The target was the pectinesterase inhibitor domain-containing protein from Saponaria officinalis.

Target sequence: MRQFIIYLLMVSFITSTSAINGIVSDTCMKMMKLNLYYNTPVHFCVTALNSDPRSSNATNIQQLTEISFEMDISKAKSITVTIDNLLKNTTQHDNSTREAFNYCKQIYSFVSIELTAGLKALKAKNYETAFVVADTAFQGASICQLGLTKHMIGFSTFTRENTYFMHLASISASFLFPHN

Starting binder sequence: MEDFLSGDDIEDILEDLKDLYKPLQKLLDQIKDEIKKLADDDDDDEVEEAKEEIVRVKRFMKRVRFLYFKISKQ

Folding the sequences together gives this model.
């Protein structure tokens, strides 16, 4: 009786996880392992995509990649709001800090334009353009952080959000990487 | 719906891209100056890291320039 109950609990846990996101786990394991350039963990890919309820209805990599682009767009908008809020508190920042965050805001504005166009390209199955856009989004967040670092600016909350976006963009780029 | 972008919207986007390109060029120049200083001090590992930063910034600048020209031809 105890062994049967343990078996049922293990099967229920395994089947529930598999029923929800078998394709997410399989796609993340395949695509993130083959692309070490972005250095994004497989578990981040699985957790991020599973946090979006649209992933439960995905049946192929095309749909998952479209979801990842939508997540990129949404996160870029959230980061832009965060930057605007930081800039409104100008009495708490010196001019160098303000310039660095304005720089990041300009980057995220450009990245948002690119991601919107890249999602259209992806839906039209223009995978080369969609990949270039996803890579550009990753590089933009990296360059934003580089600028902050060179100004000796350490906002741990913003750095965490910016790094999270870099990892999201890397999922999109990795799923589109040409030699796959 | 396809022509909802006005001439004023296009000009605003082009100005924003120009405003982004200048700070990117300044960052690139700063990294190049750091390489000159590091090369004088024989810090080969730091020079290679800075060269990788240059590659990333240049690639991003090329994408910004590409979008500028694409939009400006509309």
């Amino acid at each position: 009786m105890r062994q049967f109950i343990i078996y049922l609990l293990m099967v229920s846990f395994i089947t529930s996880t598999s029923a929800i996101n078998g394709i997410v786990s399989d796609t993340c394991m395949k695509m993130m392992k083959l692309n070490l350039y972005y250095n994004t963990p497989v578990h981040f890919c699985v957790t991020a995509l599973n946090s979006d309820p649209r992933s439960s209805n995905a049946t192929n990599i095309q749909q998952l990649t479209e979801i990842s682009f939508e997540m990129d767009i949404s996160k870029a908008k959230s980061i832009t709001v965060t930057i605007d809020n930081l800039l409104k508190n100008t009495t708490q920042h010196d001019n160098s800090t303000r310039e660095a965050f304005n720089y990041c805001k300009q980057i995220y504005s450009f990245v948002s334009i690119e991601l919107t166009a890249g999602l259209k390209a992806l839906k039209a199955k223009n995978y080369e353009t969609a990949f270039v856009v996803a890579d550009t989004a990753f590089q933009g967040a990296s360059i934003c952080q580089l600028g902050l670092t060179k100004h000796m600016i350490g906002f741990s909350t913003f750095t965490r959000e910016n790094t999270y976006f870099m990892h999201l963009a890397s999922i999109s780029a990795s799923f589109l990487f040409p030699h796959n | 719906m396809e022509d909802f972008l006005s001439g004023d919207d296009i000009e605003d986007i082009l100005e924003d891209l120009k405003d982004l390109y200048k700070p990117l060029q300044k960052l690139l120049d700063q990294i190049k100056d750091e390489i000159k200083k590091l090369a004088d001090d024989d810090d080969d590992d730091e020079v290679e890291e800075a060269k990788e930063e240059i590659v990333r910034v240049k690639r991003f600048m090329k994408r910004v320039r590409f979008l500028y020209f694409k939009i400006s031809k509309q």

Nothing was tested at the bench: all structures and all effects on binding are computed predictions.

The first mutant, Arg56→Met, outperformed the starting design in silico. On the binder's second helix, Arg56 had only grazed the target's Gln139, Ser142 and Ile143. Methionine settled against all three, and binder Arg59 also came to rest on Gln139. A flexible, uncharged side chain probably suited this partly hydrophobic patch better. The mutant became the template, the design on which further edits were made.

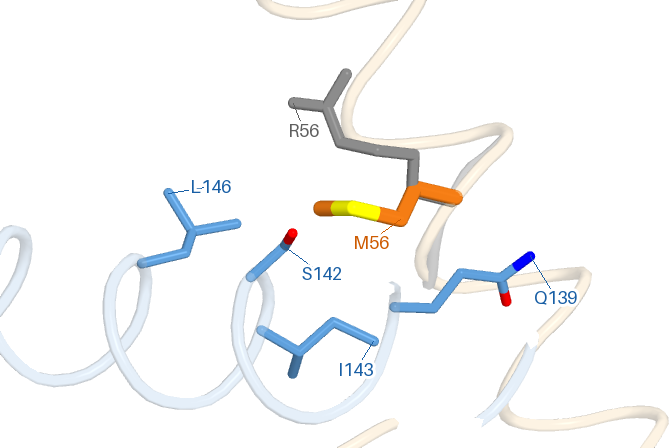
Arg56→Met beside target Gln139, Ser142, Ile143 and Leu146, with the old side chain gray, the new one orange and target residues blue. Throughout, dashed lines are the polar contacts of just the one model drawn; the text counts only contacts that most of the models share.

Arg63→Ile, also on the second helix, was predicted to impair binding. Arginine had lain against the target's Phe110, Glu114, Val132 and Thr136 and formed a salt bridge with Glu114. Isoleucine kept only Thr136, and binder Met56 slid from Gln139 and Ser142 toward Leu146. The short, branched side chain apparently offered neither the reach nor the polar end useful here. Arg63 stayed.

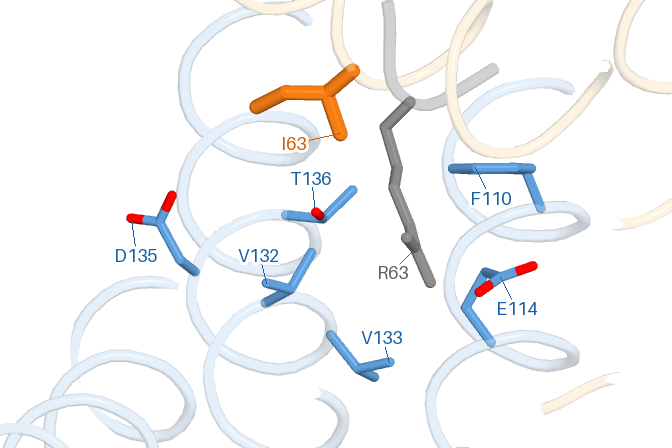
Arg63→Ile among target Phe110, Glu114, Val132, Val133, Asp135 and Thr136.

Leu27→Lys, on the first helix, scored about level with the template. Leucine had touched the target's Tyr103, Leu146 and Lys150, whereas lysine held only Tyr103. The pose shifted, bringing binder Phe4 and Leu5 onto the target while Pro23 and Met56 lost contacts. These changes may have canceled out, and the edit was not kept.

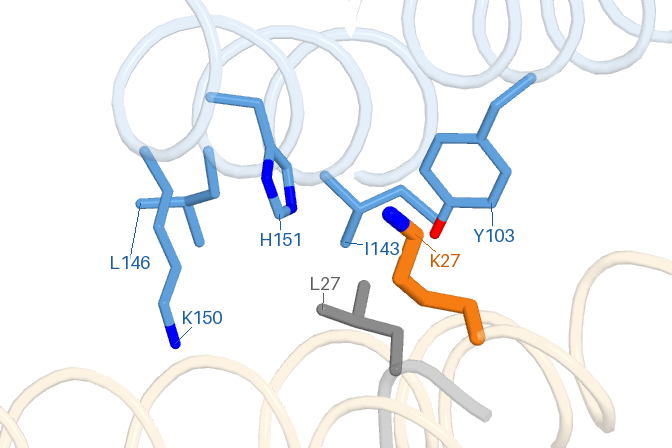
Leu27→Lys near target Tyr103, Ile143, Leu146, Lys150 and His151.

Arg63→Gln made little difference to predicted binding. Glutamine gave up arginine's packing and its salt bridge to target Glu114, but hydrogen-bonded to target Asp135 and Thr136. Elsewhere, binder Lys26 paired with target Glu99. Set beside the isoleucine result, this suggested that polar contacts at position 63 could stand in for the salt bridge. The template was unchanged.

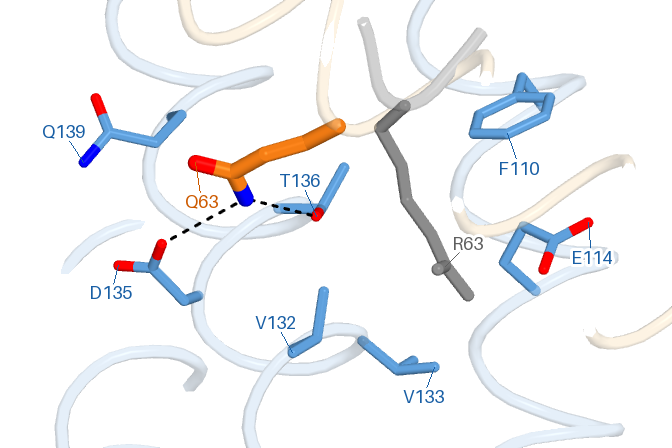
Arg63→Gln with target Phe110, Glu114, Asp135, Thr136 and their neighbors.

A mutant combining Asp3→Ser with Arg63→Gln performed on par with the template in silico. Position 3, in the binder's N-terminal loop, had no lasting target contact with either side chain. Gln63 again hydrogen-bonded to target Asp135 and Thr136, while binder Phe60 traded target Phe110 for Ile107. Serine added no evident benefit to the glutamine edit, and neither was retained.

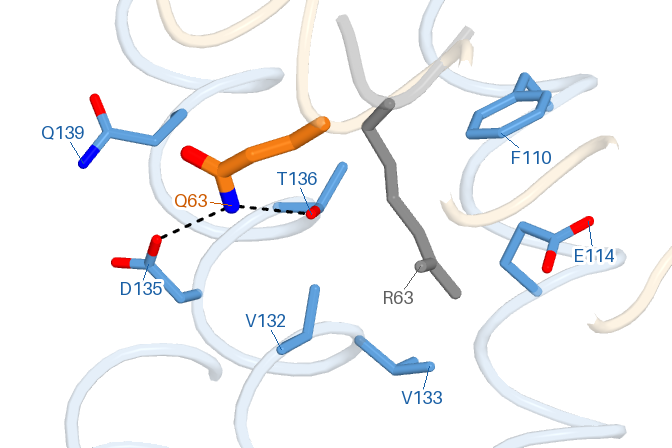
Arg63→Gln in the double mutant, with target residues including Glu114, Asp135 and Thr136.

With Leu20→Ala, the design scored far below the template. From the first helix, leucine had nestled against the target's Tyr103, Gln106, Ile107 and Phe110. The alanine mutant gave no reliable pose, so its contacts could not be read. A methyl group was probably too small to fill this largely hydrophobic site, which marked Leu20 as a likely anchor.

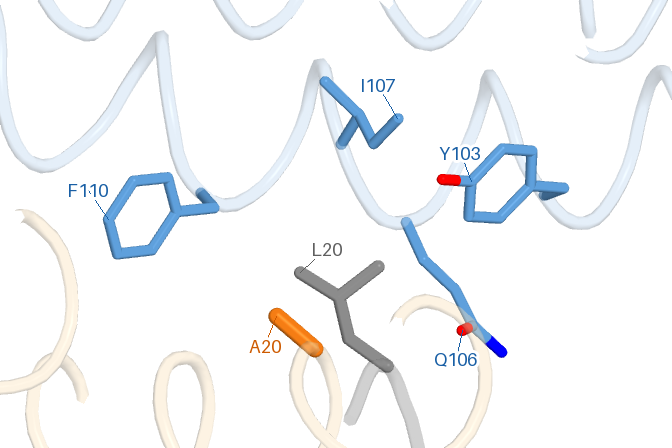
Leu20→Ala facing target Tyr103, Gln106, Ile107 and Phe110.

Leu24→Ile and Glu34→Lys, both on the first helix, were together predicted to impair binding severely. Leu24 had rested on target Tyr103, and Glu34 had formed a salt bridge with target Lys150. The mutant could not be placed on the target with confidence. Isoleucine's branching near the backbone may have spoiled the fit, or the new lysine may have repelled Lys150, but the effects could not be separated. Both edits were dropped.

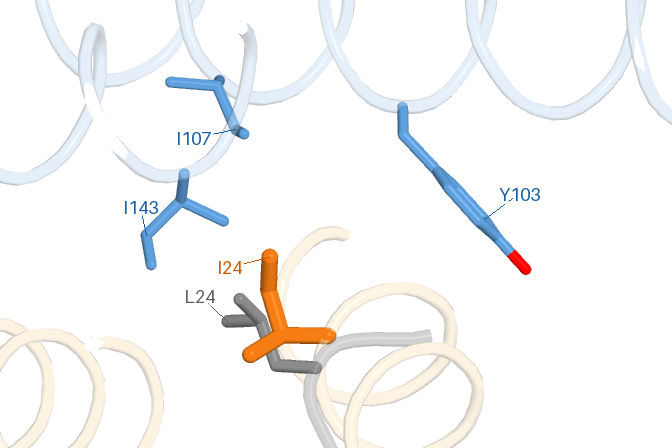
Leu24→Ile near target Tyr103, Ile107 and Ile143.

Pro23→Lys outperformed the template in silico by a wide margin. Proline, within the first helix, had touched only the target's Tyr103. Lysine lay along both Tyr103 and Gln106 and hydrogen-bonded to the latter. Binder Asp19 also gained a hydrogen bond to Gln106, and Leu67 reached target Ile113, although Arg63 packed less against Glu114. Lysine's hydrocarbon stem and polar tip seemed well matched to an aromatic ring beside an amide. Removing proline also restored a backbone NH, which may have steadied the helix. This mutant became the template.

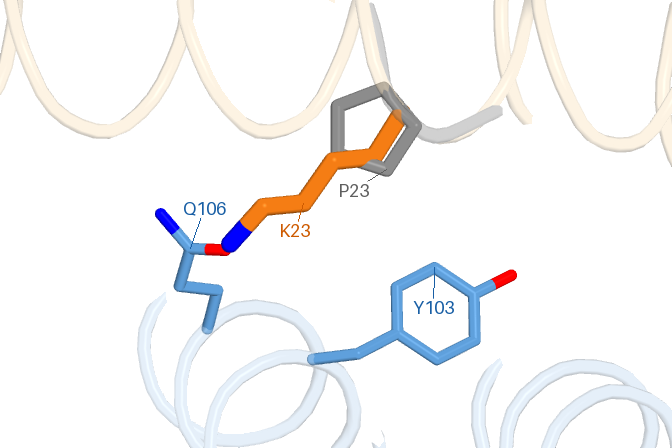
Pro23→Lys beside target Tyr103 and Gln106.

Phe4→Asp left predicted binding essentially unchanged. Neither side chain held on to the target from the binder's N-terminal loop, which probably explained why so drastic a change in chemistry mattered so little. Phe4 stayed.

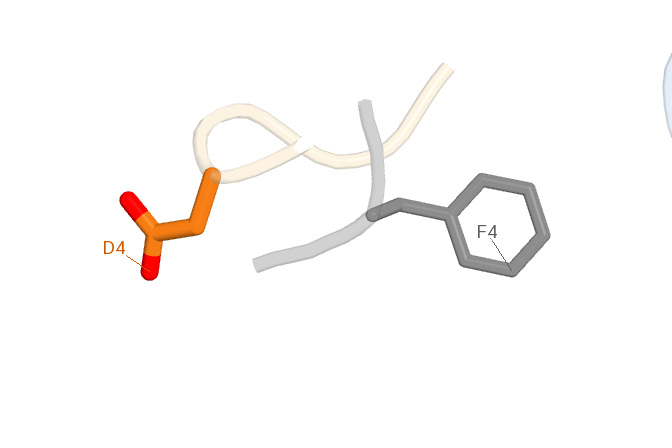
Phe4→Asp, with the old binder laid onto the new pose and no target residue close enough to draw.

The pair Leu27→Phe and Val64→Ala underperformed in silico. Phenylalanine kept leucine's contacts with target Leu146 and Lys150 and added Ile143 and Gly147. On the second helix, alanine still touched target Phe110, as valine had. The contacts alone did not explain the decline. The ring may have crowded its site, or alanine may have covered Phe110 less well. Neither edit was carried forward.

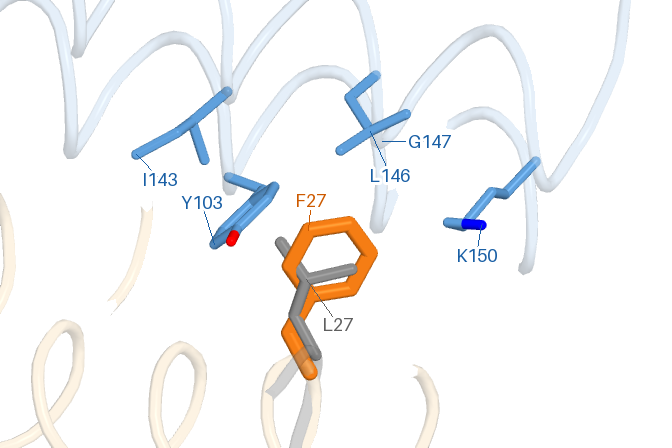
Leu27→Phe with target Tyr103, Ile143, Leu146, Gly147 and Lys150.

Glu53→Ala with Arg59→Gln, both on the second helix, scored much the same as the template. Alanine only brushed target Leu146, where glutamate had packed. Gln59 hydrogen-bonded to target Gln139, replacing arginine's glancing contacts with Asp135 and Gln139. Binder Leu27 and Met56 also lost some packing. The new bond may have offset these losses, and the template stood.

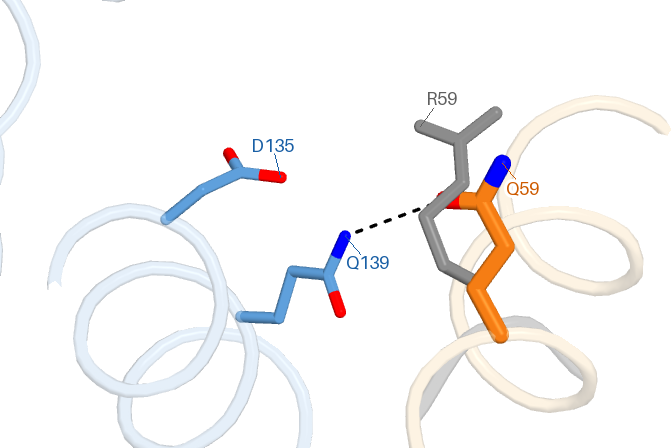
Arg59→Gln beside target Asp135 and Gln139.

Combining Leu20→Thr with Val64→Leu put the mutant far below the template in silico. Threonine withdrew from the target's Tyr103, Ile107 and Phe110 and scarcely reached Gln106, while Leu64 kept valine's contact with Phe110. The collapse of packing at position 20 agreed with the alanine result there, though the bulkier Leu64 could also have contributed. Both edits were discarded.

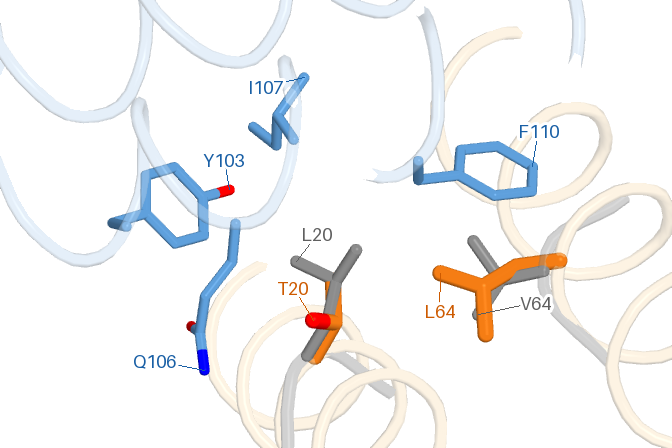
Leu20→Thr and Val64→Leu with target Tyr103, Gln106, Ile107 and Phe110.

Leu27→Lys together with Leu67→Pro was predicted to impair binding. Lysine left the target's Leu146 and Lys150 and only skimmed Tyr103 and Gly147. Proline kept Phe110 but lost Ile113. Despite some new contacts elsewhere, binder Leu20 came off Phe110, and the salt bridges made by Glu34 and Arg63 disappeared. Since Lys27 alone had been neutral on an earlier template, proline distorting the second helix was a plausible but unproven cause. Neither edit was kept.

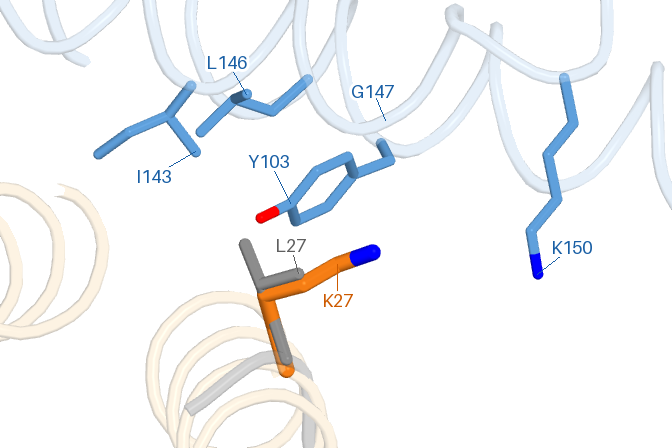
Leu27→Lys in the double mutant, near target Tyr103, Ile143, Leu146, Gly147 and Lys150.

Gln30→Asp had no appreciable effect on predicted binding. This first-helix position made no stable target contact before or after, so the added charge apparently had no partner. Gln30 remained.

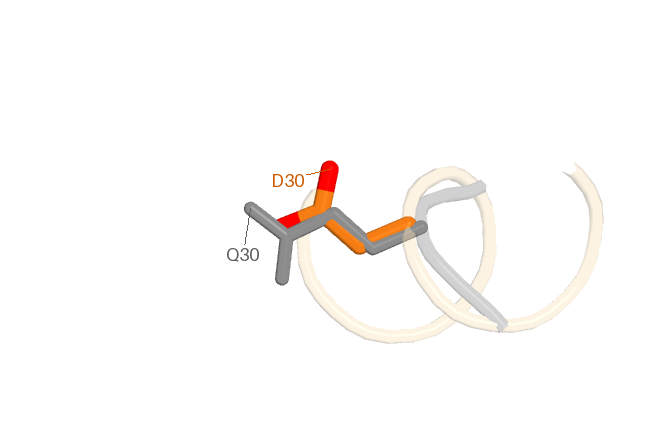
Gln30→Asp, with no target residue near enough to draw.

The mutant carrying Met1→Gly and Leu27→His scored above the template. Position 1, in the N-terminal loop, stayed clear of the target either way. Leucine had leaned on target Leu146 and Lys150; histidine kept Leu146, released Lys150, and both packed against and hydrogen-bonded to Tyr103. A compact polar ring plausibly suited the space between a tyrosine and a leucine, although neither edit was tested alone. Both entered the template.

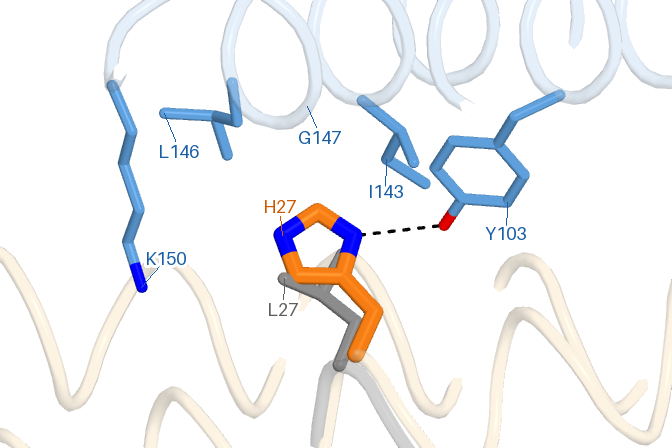
Leu27→His among target Tyr103, Ile143, Leu146, Gly147 and Lys150.

Glu11→Lys with Asp40→Lys neither improved nor impaired predicted binding. Both first-helix positions lacked persistent target contacts whichever charge they carried, so the reversals probably faced solvent. They were not adopted.

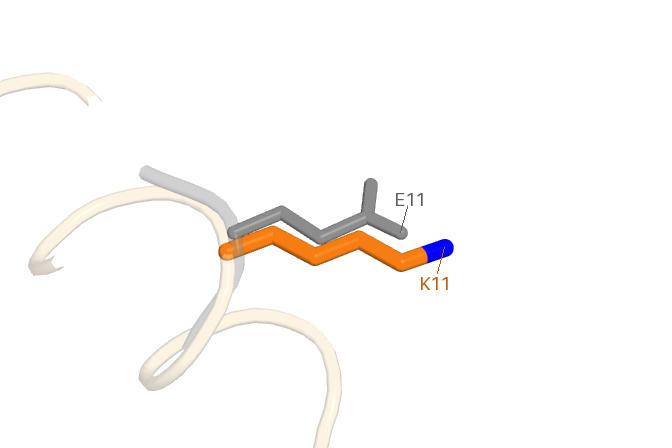
Glu11→Lys, with no target residue within drawing range.

The best design carried Met1→Gly, Pro23→Lys, Leu27→His and Arg56→Met. It far outperformed the starting binder in silico, and its interface was modeled with confidence.

Final binder sequence: GEDFLSGDDIEDILEDLKDLYKKLQKHLDQIKDEIKKLADDDDDDEVEEAKEEIVMVKRFMKRVRFLYFKISKQ

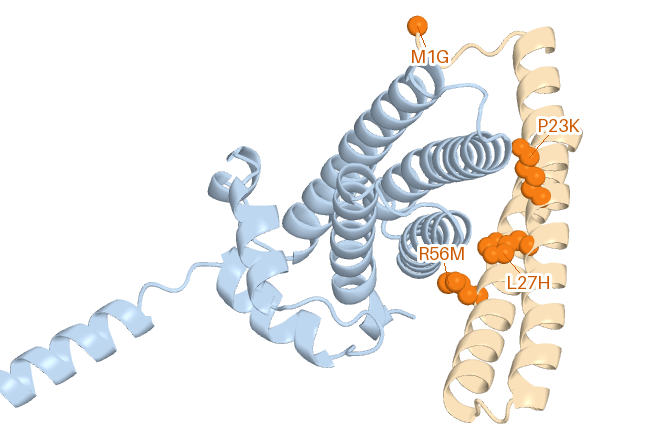
The whole final complex, with the target pale blue, the binder pale orange and side chains that differ from the start as orange spheres.

Overall, the predictions favored a hydrophobic center with polar partners around it. Binder Leu17, Leu20, Phe60, Val64 and Leu67 gathered around the target's Phe110, with Phe60 also spanning the neighboring helix from Thr136 to Ile143. Position 20 appeared to need a large nonpolar side chain, while Leu17 and Phe60 were never varied. Beside binder Val57, an uncharged methionine at 56 was preferred to arginine against target Gln139, Ser142 and Ile143.

Around the target's Tyr103 and Gln106, the favored side chains could both pack and hydrogen-bond: binder Lys23 and, less certainly, His27, alongside Leu24 and Asp19. Position 63 did best with a polar residue, either arginine reaching target Glu114 or glutamine reaching Asp135 and Thr136. Binder Glu34 and Arg59 supplied salt bridges to target Lys150 and Asp135.

The predictions argued against shrinking Leu20, placing isoleucine at 63 or leaving proline at 23. On the evidence of paired edits only, they also discouraged Ile24 with Lys34, Phe27 with Ala64, and Pro67 with Lys27. Edits confined to positions away from the target brought no predicted gain.